# Fitting a helical minibinder to a plasmid stabilization protein

The surface covered by this binder was a stretch of β-sheet, with loops along one side and helical segments at its rim. Nonpolar side chains lay near the middle, with charged ones around them. It belonged to the target, a bacterial plasmid stabilization protein, and the 63-residue minibinder met it with two helices and a connecting loop.

Target sequence: MNKLVLSPSFRKAYKKIVGKIPLLQEQIDSSIKLLEKDIYDVKLKTHKLSGDLLGCYACSCGYDCRIIFTVEENNNNQTILLITIGTHDEVY

Starting binder: MEEDEDDDDILEELEEALILARALKRFPKGGPGNPRVIRAFIEALLELMRRARRYYRRLRRRR

Structure prediction before any mutation:
């Protein structure tokens, strides 16, 4: 199991997008559970980012919804820091 | 061995803080290029340090 660290900025962004689009909550929560199991689950469509987000990953959490995170390896375990969440235009 | 107290939780949180602090070195030279990324790391680290400090204060108050 991966260890998730939800940053305060992620928690704030989560409340914002769920408040705007409540129907996304189940998909976001499902994506978070998948990140805990395997960040490369095919449903997540995880990919590396470039530019000023180099060193970060993005995954899908529903229509036009992305979670931005980092992955740190430690003794065959992974720690995942959730940076932010939002629509494509909000996170890129 | 684990106890009923928060000792294992505190050690795990300190290990998380160490991992997060080291992660900043893995970013391209100069650290993260995006202000939101560095803010997220710093805020997460500060939260973990506050929890560790609370634990330390409880240890000093034992009878």
């Amino acid at each position: 199991m991966n260890k998730l660290v939800l940053s305060p900025s992620f928690r704030k962004a989560y409340k914002k997008i769920v408040g705007k689009i409540p129907l996304l909550q189940e998909q976001i929560d499902s994506s978070i559970k998948l990140l805990e199991k395997d960040i490369y689950d095919v449903k997540l469509k995880t990919h590396k980012l470039s530019g000023d987000l180099l060193g970060c990953y993005a995954c899908s959490c529903g229509y036009d919804c992305r979670i931005i995170f980092t992955v740190e390896e430690n003794n065959n375990n992974q720690t995942i820091l959730l940076i932010t969440i939002g629509t494509h235009d909000e996170v890129y | 061995m684990e106890e009923d107290e928060d000792d294992d939780d505190i050690l795990e949180e300190l290990e998380e803080a160490l991992i997060l602090a080291r992660a900043l070195k893995r970013f391209p030279k100069g650290g993260p290029g995006n202000p939101r990324v560095i803010r997220a790391f710093i805020e997460a680290l500060l939260e973990l340090m506050r929890r560790a400090r609370r634990y330390y204060r409880r240890l000093r108050r034992r009878r």

All structures and binding effects described here came from computational prediction, and none was measured in a lab. A script chose the substitutions and applied each set to the best binder so far, called the working design.

## I19→A/A40→V

Binder I19, in the first helix, rested against target E72 and T79, while A40, in the second, touched target I83. Honestly, the mutant looked like a step backward in the prediction. It had no reliable placement on the target, so the cost of shrinking one side chain could not be separated from that of enlarging the other.

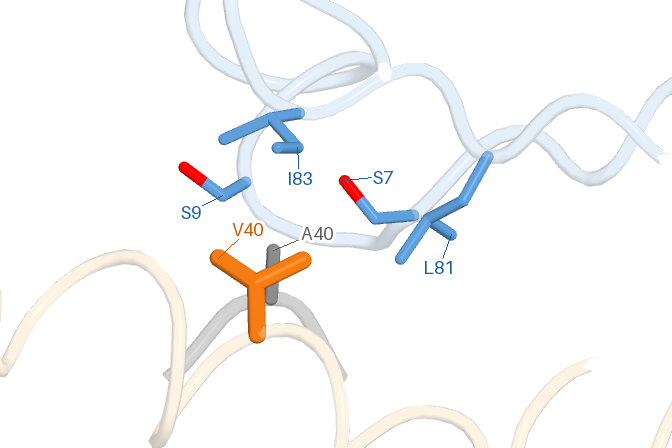
A40→V, with the old side chain in gray, the new one in orange, and target S7, S9, L81 and I83 in blue. The close-ups each come from a single predicted structure, whose polar contacts are dashed; a bond that most other predictions lack is treated as absent in the text.

## I19→A/F41→V

The same trim at position 19 came with a smaller replacement for binder F41, whose ring lay on target T70 and L81. The pair was flagged as probably looser in predicted binding than the working design. No convincing complex emerged, though removing so much nonpolar bulk at once may have left the interface underfilled.

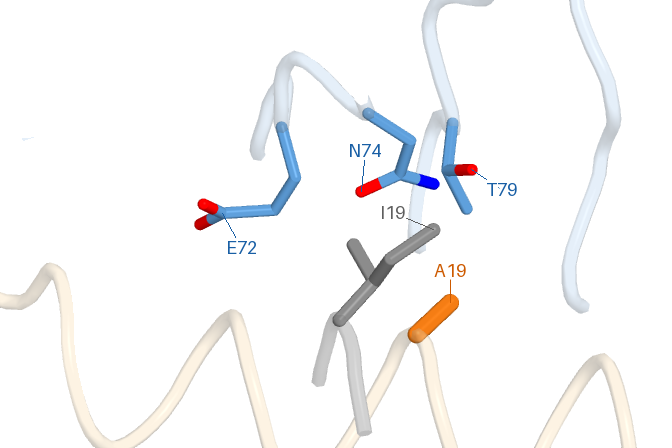
I19→A beside target E72, N74 and T79.

## F27→E/R36→E/E47→Q

Binder F27 touched target G55 and C56, R36 hydrogen-bonded to the backbone of target E90 and V91, and E47 formed a salt bridge with target R11. When binding was modelled, the substitutions hurt it, and the binder's position became uncertain. Charging a nonpolar contact, reversing a charge and neutralizing a salt bridge were all plausible costs.

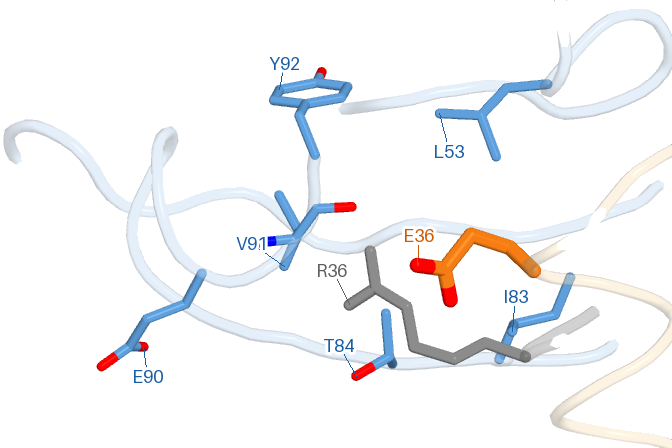
R36→E near target I83, T84, E90 and V91.

## N34→I/R36→Q/V37→H

In the binder's loop, N34 hydrogen-bonded to target D52 and touched target L53. Nearby, R36 reached the target backbone and V37 sat against target C56 and I83. With these substitutions in the binder, predicted affinity fell, and the starting sequence remained the working design.

The new contacts were unresolved. Isoleucine cannot make asparagine's side-chain hydrogen bonds, and histidine is larger and more polar than valine, so either might have contributed.

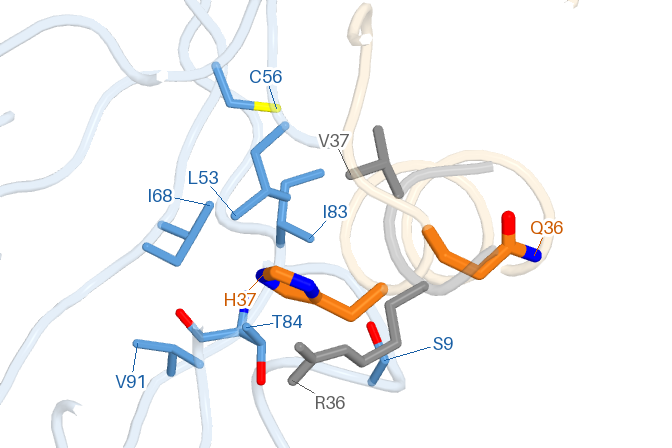
R36→Q/V37→H, overlaid on the earlier design's pose, near target L53, C56, I83 and V91.

## I19→A/A23→M/G33→S

Binder I19 and A23 both touched target E72, with I19 also reaching target T79, while G33 only grazed target D52. This mutant looked like a predicted improvement, and it became the working design.

A19 kept the contact with target T79, and S33 still only brushed target D52. M23 stretched across target V71, E72, T79, I80 and L81. Elsewhere, binder R22 met target E72 and binder F27 met target T70. The long, flexible methionine probably covered sheet that alanine could not reach, although it was never tested alone.

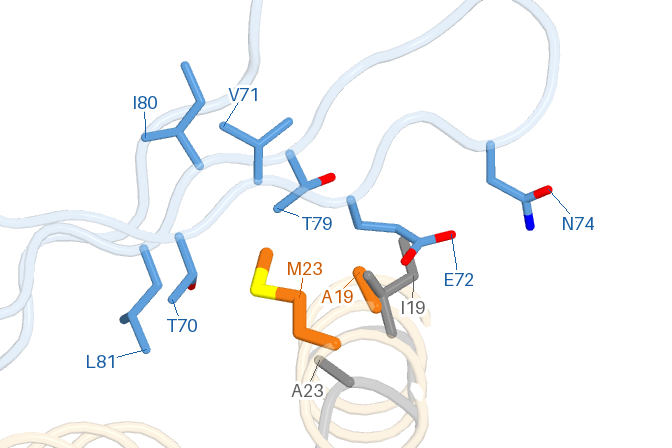
A23→M/I19→A against target V71, E72, T79, I80 and L81.

## V37→S/E47→D

Binder V37 covered target C56 and I83, and E47 paired with target R11. The prediction flagged this design as probably far looser than the working design, and offered no dependable arrangement of the two proteins. Serine may have been too small and polar for the patch, and aspartate too short for the salt bridge.

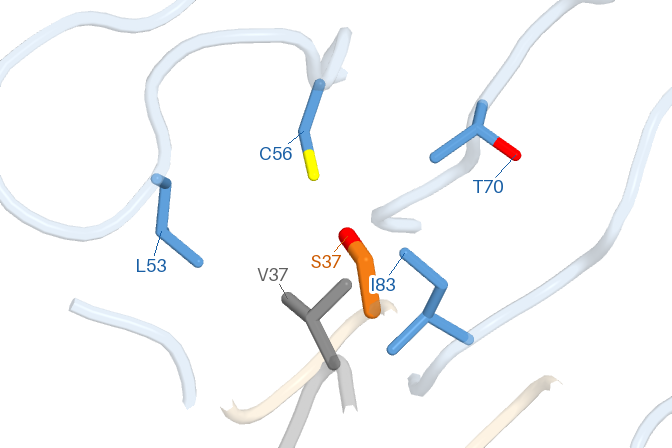
V37→S beside target L53, C56, T70 and I83.

## N34→A/E47→D

Here the shortening of E47, the partner of target R11, accompanied a change to N34, which held target D52 and L53. Evaluated computationally, the pair hurt binding badly. There was no trustworthy structure to inspect, but polar contacts may have weakened at two separate places.

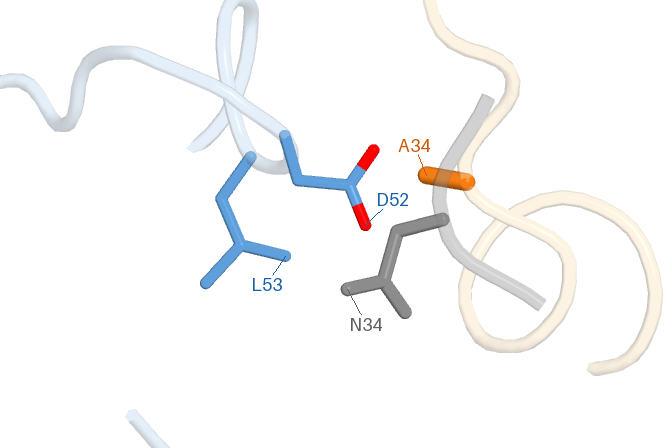
N34→A next to target D52 and L53.

## E16→Q/R39→N

Binder E16 lay against target K3 and V5 and formed a salt bridge with that lysine. R39 had no consistent target contact. Once both substitutions were in, predicted affinity rose, and they were carried forward.

Q16 retained only target V5. Binder L20 also gained a contact with that valine, while binder R51 came close to the similarly charged target R11. With a salt bridge gone and a possible repulsion added, the contacts did not readily explain the gain.

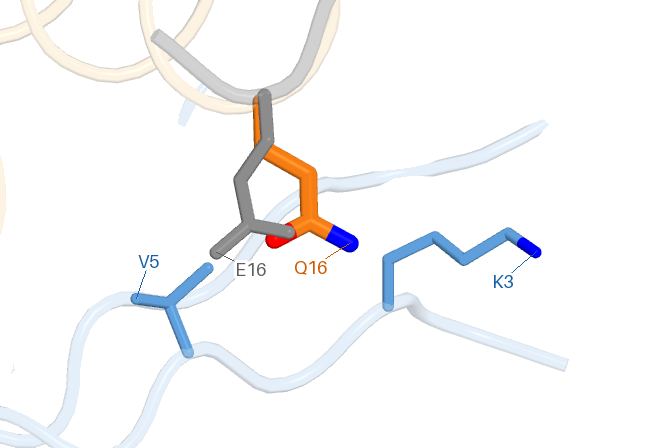
E16→Q beside target K3 and V5.

## M23→F/F27→K/E43→D

Binder M23 spread over the target's sheet, F27 touched target G55, C56 and T70, and E43 leaned on target P8. Honestly, the modelled mutant looked like a large step backward, with no settled binding position. A rigid ring may have fitted the sheet less well than methionine, or lysine may have suited the neighbouring uncharged patch poorly.

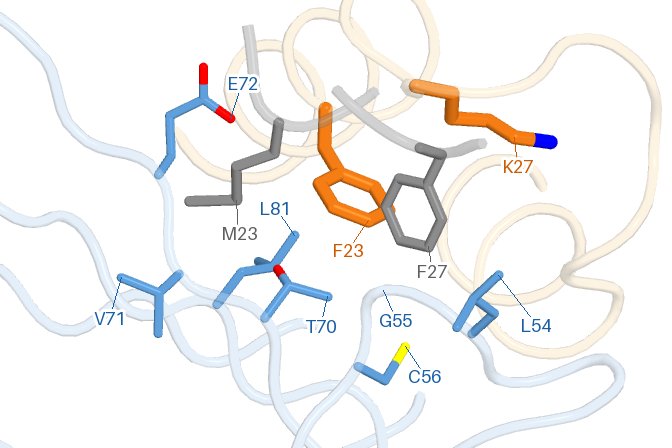
M23→F/F27→K near target G55, C56, T70, E72 and L81.

## A40→V/E43→A

Binder A40 sat against target I83, and E43 against target P8. This pair was flagged as probably much looser in the prediction, and its contacts could not be established. Valine at position 40 had now appeared in two losing designs, hinting at limited room, though each had another substitution to share the blame.

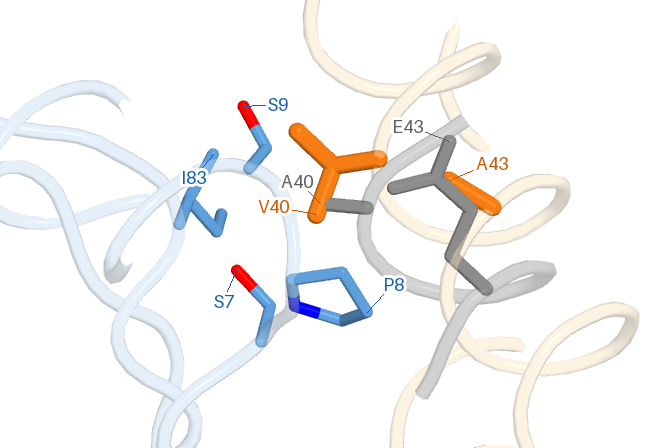
A40→V/E43→A near target S7, P8, S9 and I83.

## A19→K/A40→Q

Two binder alanines, A19 on target T79 and A40 on target I83, gave way to long polar residues. Binding was computed for the pair, which hurt it severely. The binder could not be placed with confidence. Crowding at position 40 was again a possible reason, but the lysine could also have mattered.

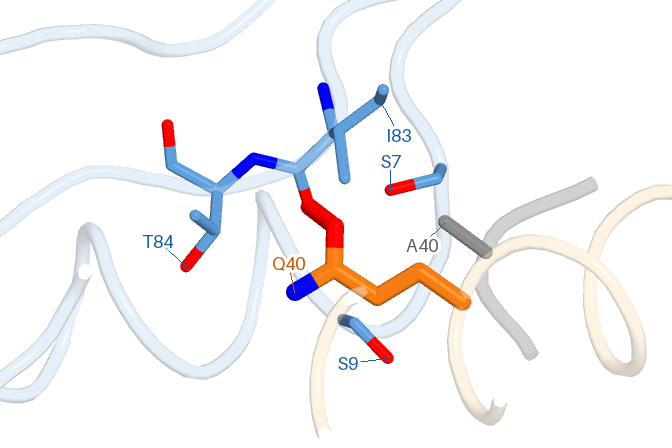
A40→Q among target S7, S9, I83 and T84.

## E3→K/R51→E

Binder E3 had no lasting contact with the target, while R51 held its positive charge near target R11. With both charges reversed, expected affinity rose, and this became the working design.

Neither new residue made a steady target contact. Binder P28 gained target G55, while binder L20, F27 and S33 lost interactions with target V5, C56 and the D52 backbone, respectively. Relief of repulsion near target R11 was the simplest reading, although a contribution from E3→K could not be excluded.

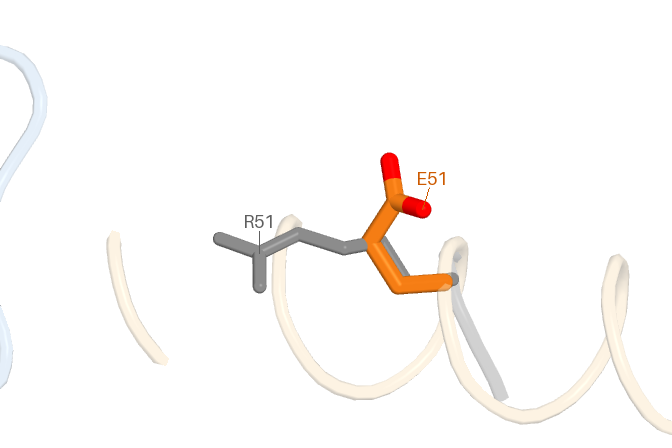
R51→E, with no target residue close enough to be drawn.

## G30→Q/F41→V

Binder G30 made no regular target contact, and F41 still lay on target T70 and L81. The prediction flagged the pair as probably tighter, and both substitutions were kept.

Q30 likewise found no steady partner, and V41 touched only target L81. Binder R26 gained a hydrogen bond to the backbone of target V71, and binder P32 settled on target L53 and C56. Meanwhile M23 lost target T79, and F27 lost target G55 and T70. The binder seemed to have reseated itself. Since F41→V had earlier belonged to a losing design, its value may have depended on other residues, such as M23 or Q30.

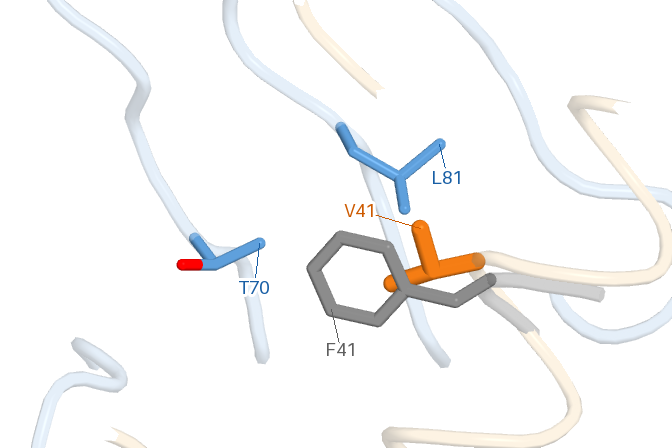
F41→V beside target T70 and L81.

## N34→A/E47→D in a new background

This pair returned in the updated binder, where N34 made both backbone and side-chain hydrogen bonds to target D52, and E47 still paired with target R11. On evaluation, it again hurt predicted binding greatly and left no credible bound arrangement. The intervening substitutions had apparently not made up for what it removed.

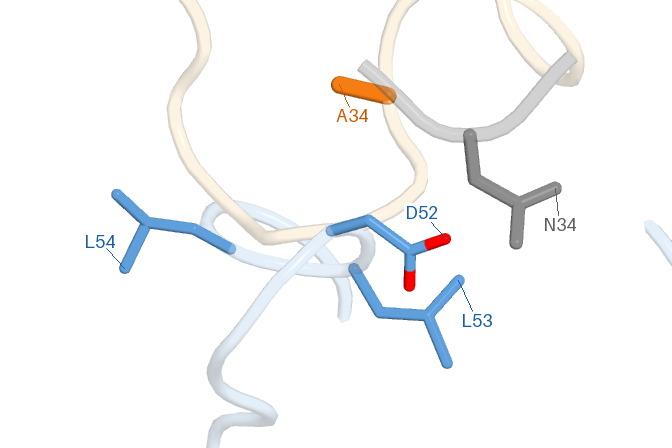
N34→A, overlaid on the earlier design's pose, near target D52, L53 and L54.

## R36→K/A44→I/E47→D

By now binder R36 only skimmed target I83, T84, E90 and V91. A44 touched target S7, and E47 bridged to target R11. When the substitutions went in, modelled affinity fell sharply.

K36 remained marginal, and I44 reached target V5 as well as S7. D47 lost the salt bridge and merely brushed target P8. Binder E43 gained a hydrogen bond to the backbone of target S9, but Q16 let go of target V5, and A19 of target E72 and T79. Beyond the missing bridge, the bulkier isoleucine may have displaced the first helix.

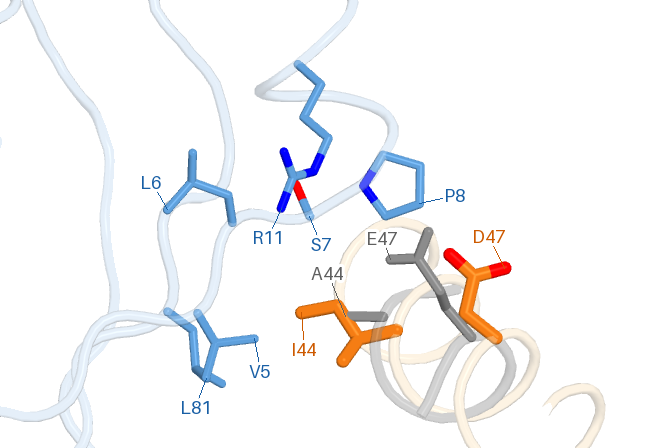
A44→I/E47→D near target V5, S7, P8 and R11.

## A19→K/R26→Y

Binder A19 touched target E72 and T79. R26 formed a salt bridge with that glutamate and a hydrogen bond to the backbone of target V71. Frankly, this mutant looked like a major predicted setback.

K19 kept its neighbours and added a hydrogen bond to target T79, but Y26 made no stable contact, and binder M23 lost target V71 and L81. Losing the arginine's interactions, along with some sheet packing, probably outweighed the new bond.

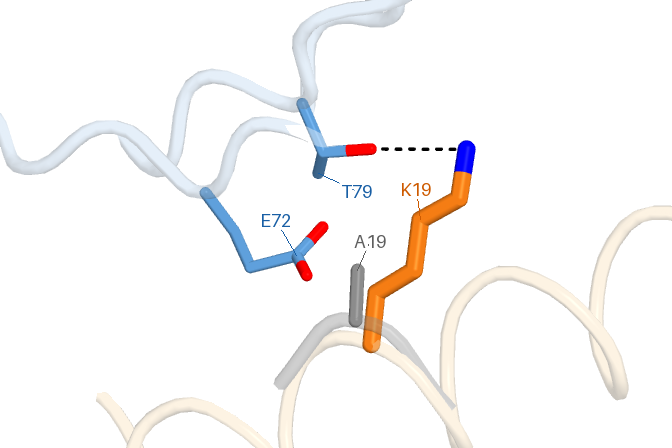
A19→K beside target E72 and T79.

## E47→D/L48→R

Binder E47 paired with target R11, while its neighbour L48 had no persistent target contact. The design was flagged as probably looser in predicted binding and was set aside.

D47 again lost the bridge and only grazed target P8. R48 brought positive charge near target R11, and binder A19 lost target E72. An attraction appeared to have been traded for a repulsion.

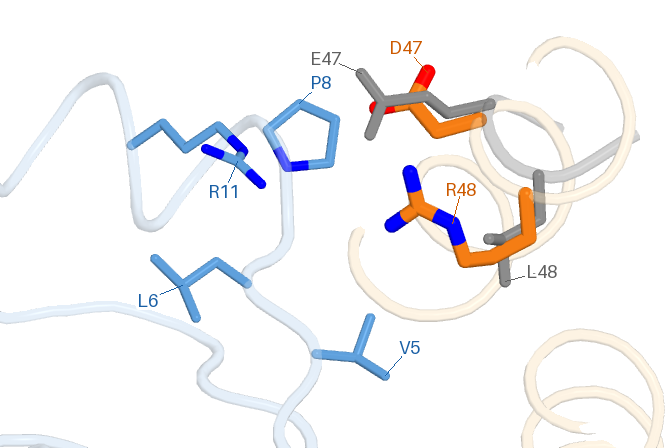
E47→D/L48→R near target V5, L6, P8 and R11.

## The substitutions carried forward

The best design overall was the one made by adding G30→Q/F41→V. It carried E3→K/E16→Q/I19→A/A23→M/G30→Q/G33→S/R39→N/F41→V/R51→E and was predicted to bind far better than the start, with a confidently modelled interface.

Final binder: MEKDEDDDDILEELEQALALARMLKRFPKQGPSNPRVINAVIEALLELMREARRYYRRLRRRR

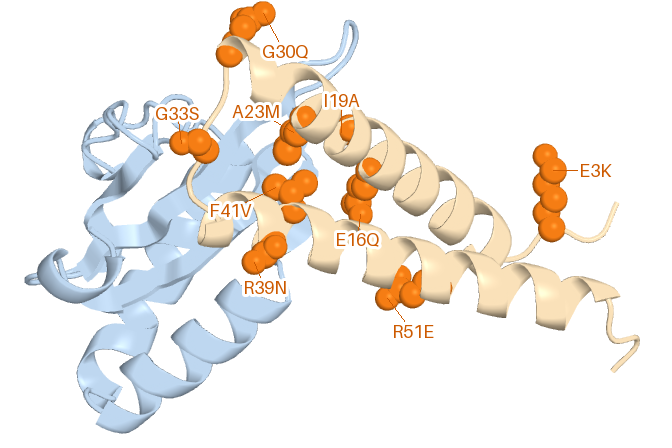
The whole final complex, with the target in pale blue, the binder in pale orange, and side chains that differ from the start as orange spheres.

## What this target wants from a binder

Because substitutions always came in groups, the preferences at single positions are inferences. Over the sheet, the predictions favored nonpolar side chains sized to fit: flexible methionine at binder position 23 across target T70, V71, E72 and L81, valine at 37 against target C56 and I83, and alanines at 40 and 44 facing target I83 and S7. Alanine at 19 and valine at 41 suited the final binder, though together they set the starting one back.

Around that core, the predictions favored polar groups with the reach to meet their partners. Binder R26 engaged target E72 and the V71 backbone, binder N34 hydrogen-bonded to target D52, and binder E47 paired with target R11. Binder E12 also paired with target K3, but was never varied.

The changes to avoid, on this computed evidence, were extra bulk at binder positions 40 and 44, polar residues at 37, charges at 27, and replacement of M23, R26 or N34. Near target R11, the predictions favored keeping positive charge away from binder positions 48 and 51 and retaining glutamate at 47, since every design with the shorter aspartate fared worse.